# Tuning a nanobody against a bacterial DUF3892 protein

Target, a bacterial DUF3892 domain-containing protein: MAKIQKISLPNGETVEAEDIEITQTSEHWNQYLLEDGSLIKVKLVASKIVRVLDRYDHAGNPIYLVNSSNVIAVDSPDHLKRK

Starting nanobody: QVQLVESGGGLVQAGDSLRLSCAASGRTSSIEAMAWFRQAPGKEREFVAAIKWRSGITYYADSVRGRFTISKDNAKNTVNLRMNSLKSEDTAIYYCAASNDDDWWVNTDDDEWDYWGQGTQVTVSS

Structure prediction before any mutation:
Amino acid sequence: MAKIQKISLPNGETVEAEDIEITQTSEHWNQYLLEDGSLIKVKLVASKIVRVLDRYDHAGNPIYLVNSSNVIAVDSPDHLKRK
Amino acid sequence: QVQLVESGGGLVQAGDSLRLSCAASGRTSSIEAMAWFRQAPGKEREFVAAIKWRSGITYYADSVRGRFTISKDNAKNTVNLRMNSLKSEDTAIYYCAASNDDDWWVNTDDDEWDYWGQGTQVTVSS
Repeated sequence: MAKIQKISLPNGETVEAEDIEITQTSEHWNQYLLEDGSLIKVKLVASKIVRVLDRYDHAGNPIYLVNSSNVIAVDSPDHLKRK
Repeated sequence: QVQLVESGGGLVQAGDSLRLSCAASGRTSSIEAMAWFRQAPGKEREFVAAIKWRSGITYYADSVRGRFTISKDNAKNTVNLRMNSLKSEDTAIYYCAASNDDDWWVNTDDDEWDYWGQGTQVTVSS
């Protein structure tokens, strides 16, 4: 039922992989207070996960490719903001 | 809307070199990757090469690795394919494609690409 994709990787390898739907997420903002008073919040968001067919790591788990990005929010004191 | 226009196709002899160019226009800020595909008569369209726009990482089909080089010009929103040591098997219509997909890998299936050019013919005579 799932679509099998042909994927080229940066190392030159070509693999077949299956899109695996993310059914639940637990995402948290990591917060970093800087010495200048700014609060930086960072959250990692996975946008796509594919399972490489018939490929396994040394522990026997399937190999997955994960695409992700960081979402960043900034809260600075007024004296640091651009007028 | 993104428009892609290929150029540089032609008739060459085996062993020759040829350079294809693809210019993107319209809403090009959404482009995350560009690629070349090709289709020989009676065959399915096949992946040739791709480049990720922001990272510059390149990807090649095995049949062209070492002979073809993809490169980009960010200022002109163009991608180029330099084809060296051409063979008769390289005869095809070459298509430029672009994708909004920001994955760090490249999907080599043609139905996963968002925008397509009209194609340019490359013919390699023996």

Residues are numbered sequentially along each chain, not by an antibody scheme. Nothing was tested at the bench: all structures and binding effects were computed.

The site comprised target strand residues I4 to L9, G12, T14, K48, V50 and L65 to N67, plus loop residues K3 and P10. The binder met it with CDR3 residues 102 to 109, 111 and 112, CDR2 residues I57 and Y59, and framework residue R65. Each step modified the reference, meaning the best design so far.

## 1. D102P, D103F and D109S

In CDR3, D102 and D103 hydrogen-bonded to target N67, D103 formed a salt bridge with target K48, and D109 bonded to the target's K6 backbone. The binder bearing these substitutions was predicted to underperform the starting design by far. It could not be placed reliably, so the cause was unclear, though proline may have strained the loop.

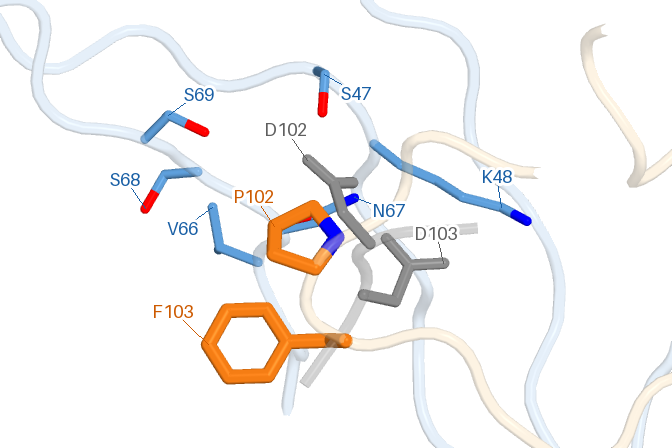
D102P and D103F near target K48 and N67, with old side chains gray, new ones orange and target residues blue. Here and below, any dashes link polar atoms that lie close in one sampled model; the text counts only contacts that most of the models share.

## 2. Y59F and D103E

Binder Y59 lay against target S8, L9 and P10, while D103 engaged target K48 and N67. The sequence containing Y59F and D103E was predicted to bind more tightly and became the reference.

F59 kept the same packing, suggesting that the hydroxyl was dispensable. E103 kept the salt bridge and packing but lost its hydrogen bond to target N67, and binder R65 stopped packing against target G12. These contacts did not explain the gain.

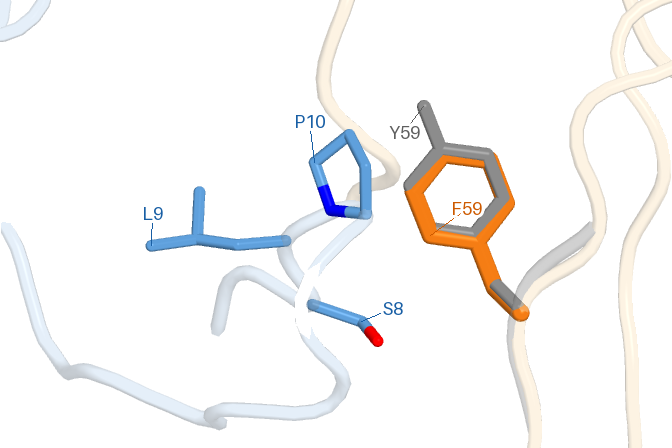
Y59F beside target S8, L9 and P10.

## 3. F59W and E103T

Binder F59 covered target S8 to P10, and E103 paired with target K48. With F59W and E103T, the prediction was a worse binder.

W59 added hydrogen bonding to the target's S8 and L9 backbone, but binder R65 lost its bond to target G12, perhaps displaced by the larger ring. T103 kept its packing without the salt bridge.

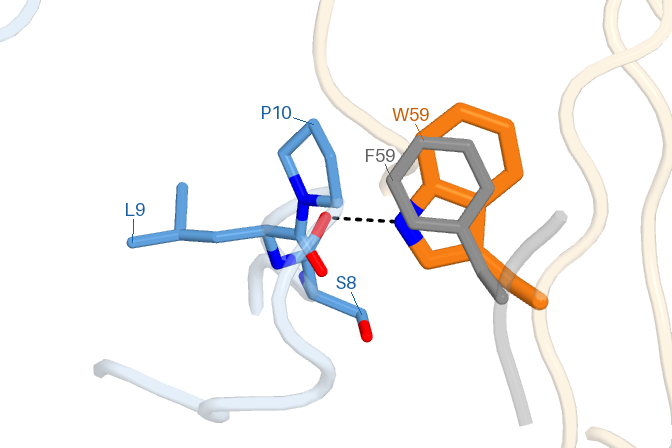
F59W beside target S8, L9 and P10.

## 4. I57V, E103L and W104H

Binder I57 touched target P10, E103 met target K48 and N67, and W104 spanned target L9, P10, L65 and N67. When these substitutions were introduced into the reference, predicted binding was greatly weakened.

No dependable pose emerged. A small, polar histidine may have covered this largely hydrophobic patch poorly, but its effect was not isolated.

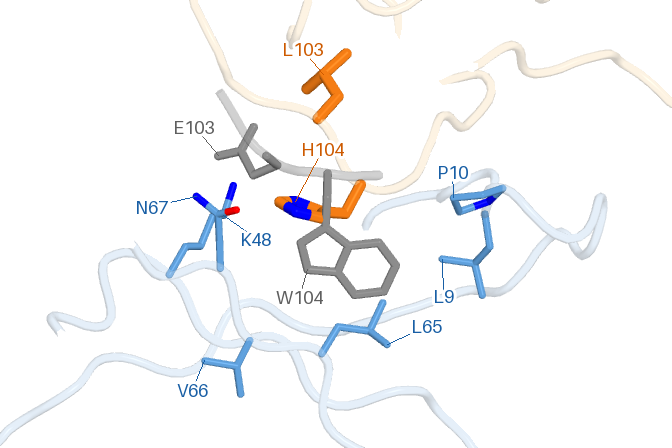
W104H and E103L laid onto the earlier pose, near target L9, P10, K48, L65 and N67.

## 5. I57F, D102K and D109T

Binder I57 contacted target P10, D102 bonded to target N67, and D109 both bonded to and rested against target K6. Due to these substitutions, the modelled interaction was severely undermined.

F57 made no lasting contact, K102 only grazed target N67, and T109 kept just the hydrogen bond. Binder W104 also lost a backbone bond to target N67. New packing by binder N107 and T108 apparently did not compensate.

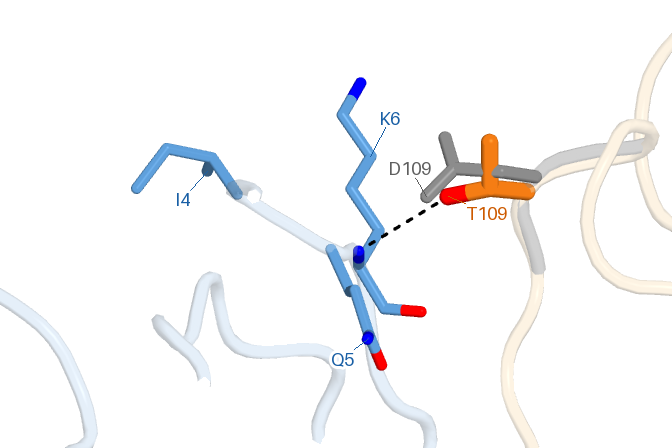
D109T beside target I4, Q5 and K6.

## 6. D109Y, D111E and E112D

Binder D109 held the target's K6 backbone, while D111 and E112 formed salt bridges with target K3. The binder bearing these substitutions fell far below the reference in predicted binding.

Y109 lay against target Q5 and K6 without the hydrogen bond, and binder N107 lost its bond to target Q5. E111 and D112 no longer held target K3, suggesting that side-chain length mattered as well as charge.

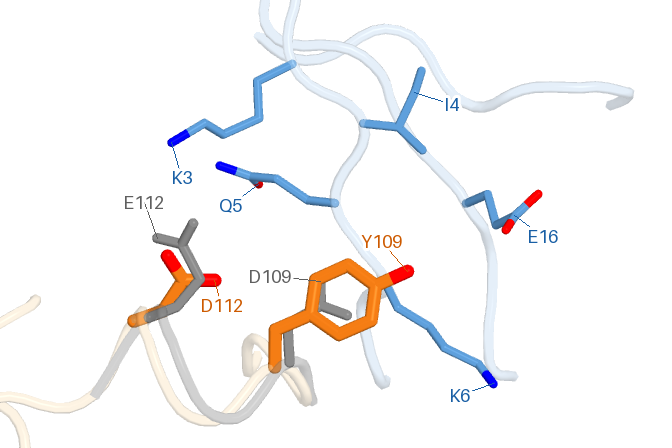
D109Y and E112D near target K3, Q5 and K6.

## 7. F59L and D109T

Binder F59 rested on target S8 to P10, and D109 on target K6. The sequence containing F59L and D109T was expected to bind much more loosely.

Its placement was uncertain. Losing either the flat ring or the aspartate could have been responsible.

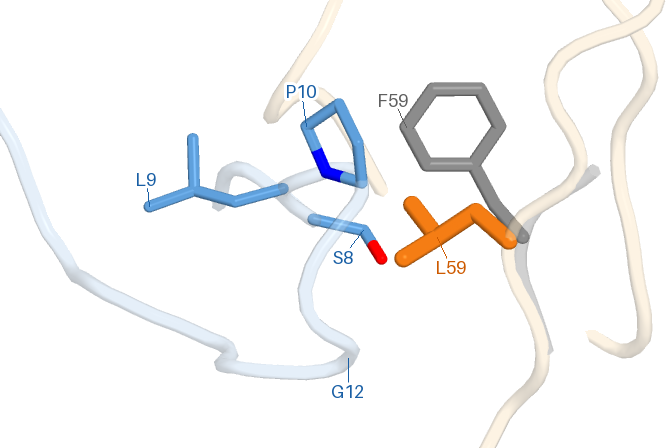
F59L laid onto the earlier pose, near target S8, L9, P10 and G12.

## 8. V106N and D111N

Binder V106 paired backbone to backbone with target S8, and D111 formed a salt bridge with target K3. V106N with D111N gave a far worse predicted binder.

The model found no convincing pose. Asparagine favors strand geometry less than valine does and cannot form a salt bridge, so either change may have hurt.

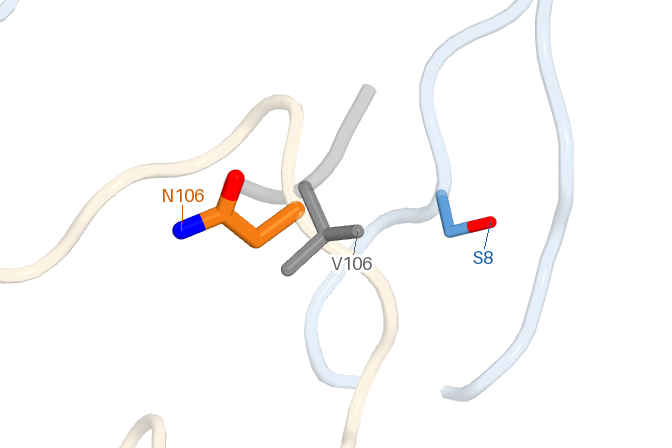
V106N beside target S8.

## 9. N107D and D109Y

Binder N107 hydrogen-bonded to target Q5, and D109 to the target's K6 backbone. When N107D and D109Y were introduced, computed binding was weakened.

D107 only brushed target Q5, K6 and I7, while Y109 again packed without hydrogen bonding. The lost polar contacts probably outweighed the added ring.

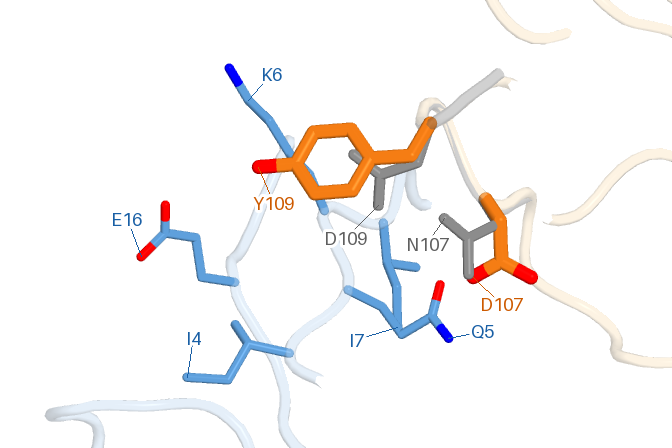
D109Y and N107D near target Q5, K6 and I7.

## 10. W104I and W105F

Binder W104 covered target L9, P10, L65 and N67 and bonded to the target's V66 backbone. W105 reached target I7, K48, V50 and L65 to N67. Due to W104I and W105F, the predicted interaction was badly undermined.

No trustworthy pose remained. Both replacements were hydrophobic but smaller, suggesting that hydrophobicity alone was not enough.

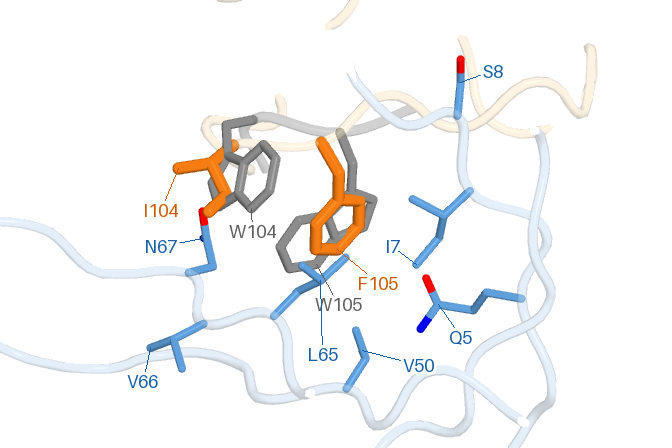
W105F and W104I near target I7, V50, L65 and N67.

## 11. V106L, N107I and T108E

Binder V106 and T108 paired with the backbone of target S8 and K6 respectively, and N107 bonded to target Q5. The binder bearing these substitutions was predicted to perform far worse than the reference.

Its binding mode was unresolved. Positions 106 and 108 had lost beta-branched side chains, which favor extended backbones, so strand pairing may have suffered.

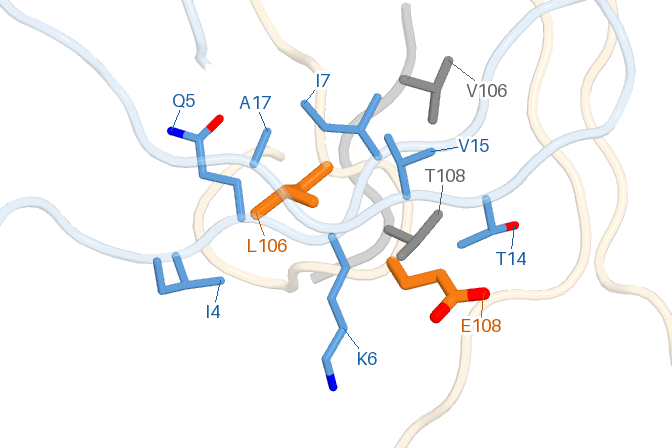
V106L and T108E laid onto the earlier pose, near target Q5, K6, I7 and T14.

## 12. N107V and T108I

Binder N107 bonded to target Q5, while T108 supplemented its backbone pairing with further hydrogen bonding to target K6. The sequence containing N107V and T108I bound more tightly in the model and became the reference.

V107 packed against target Q5. I108 kept the backbone pairing and traded the extra bonding for packing against target K6. These beta-branched residues plausibly supported the strand while covering the nonpolar parts of the target's side chains.

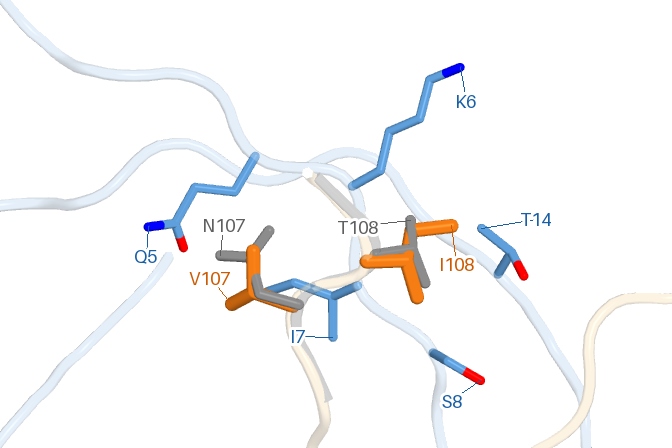
T108I and N107V near target Q5, K6, I7 and S8.

## 13. D102F and D109T

Binder D102 bonded to target N67, and D109 to the target's K6 backbone. For D102F with D109T, the forecast was a much worse binder.

No reliable complex was obtained. Both aspartates may have mattered, but since position 102 was never changed without 109, their roles could not be separated.

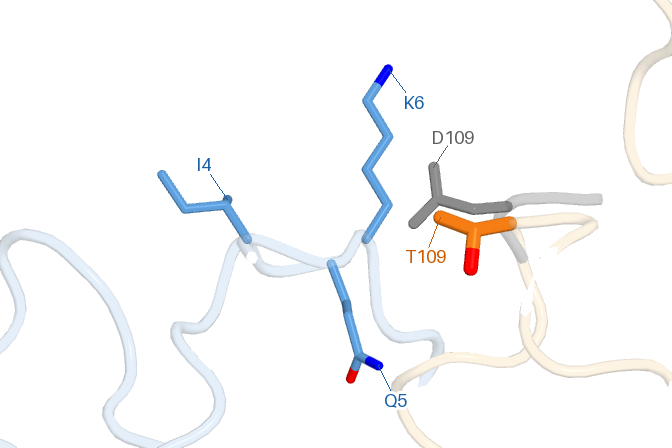
D109T laid onto the earlier pose, near target I4, Q5 and K6.

## 14. F59Y and W104F

Binder F59 lay on target S8 to P10, and W104 stretched from target L9 to N67. When F59Y and W104F were introduced, predicted binding was weakened.

Y59 packed as F59 had. F104 stopped packing against target L9 and N67 and, lacking the indole NH, lost the bond to target V66. This probably contributed, although the restored tyrosine may have too.

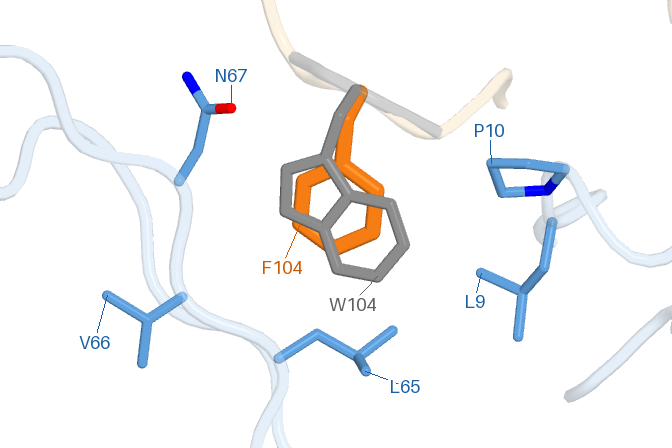
W104F near target L9, P10, L65, V66 and N67.

## 15. W53R, E103L and V106I

W53 in CDR2 had no persistent target contact. Binder E103 paired with target K48, and V106 with the target's S8 backbone. Due to these substitutions, the modelled interaction was reinforced, and the variant became the reference.

R53 likewise made no lasting contact, and I106 preserved the pairing. L103 packed against target K48 and N67, while binder D102 now bonded to target N67 through its own backbone. The source of the gain was unclear, but the salt bridge was evidently dispensable here, and E103L alone probably did not explain step 4.

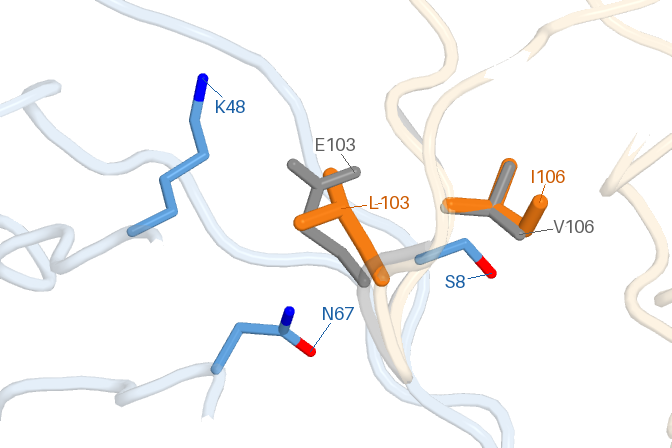
E103L and V106I near target S8, K48 and N67.

## 16. W104F and W105Y

Binder W104 bonded to target V66 and covered target L9 and P10, while W105 spanned target I7, K48, V50 and L65 to N67. The binder bearing W104F and W105Y was predicted to underperform the reference.

F104 again lost target L9 and the V66 bond, and Y105 touched only target I7 and L65. The smaller rings probably left this surface incompletely covered.

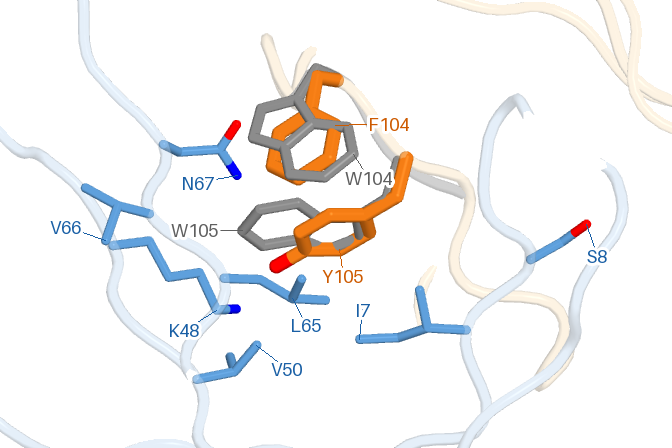
W105Y and W104F near target I7, K48, V50, L65 and N67.

## What this target wants

The best design, from step 15: QVQLVESGGGLVQAGDSLRLSCAASGRTSSIEAMAWFRQAPGKEREFVAAIKRRSGITFYADSVRGRFTISKDNAKNTVNLRMNSLKSEDTAIYYCAASNDDLWWIVIDDDEWDYWGQGTQVTVSS

It carried W53R, Y59F, D103L, V106I, N107V and T108I. Its interface was modelled with confidence, and its predicted binding far exceeded that of the start.

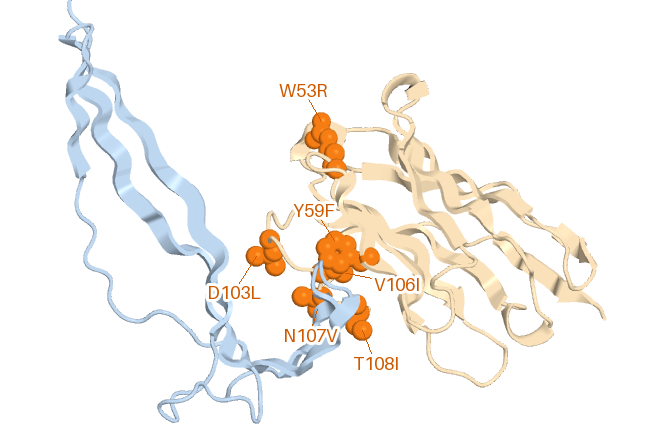
The final complex, with the target pale blue, the binder pale orange and side chains that differ from the start as orange spheres.

Most substitutions were tried in groups, so individual preferences remain inferences. The predictions favor tryptophans at binder positions 104 and 105, covering the patch around target I7, L9, P10, V50 and L65. They favor beta-branched hydrophobic residues at 106 to 108, with backbone pairing to target S8 and K6. Phenylalanine suited position 59, against target S8 to P10, and leucine suited 103, where charge was optional.

The predictions also favor keeping binder D102 by target N67, D109 by target K6, and D111 and E112 by target K3. They argue against shrinking the tryptophans, losing beta branching at 106 or 108, replacing D109, or altering the length or charge of the acids facing target K3.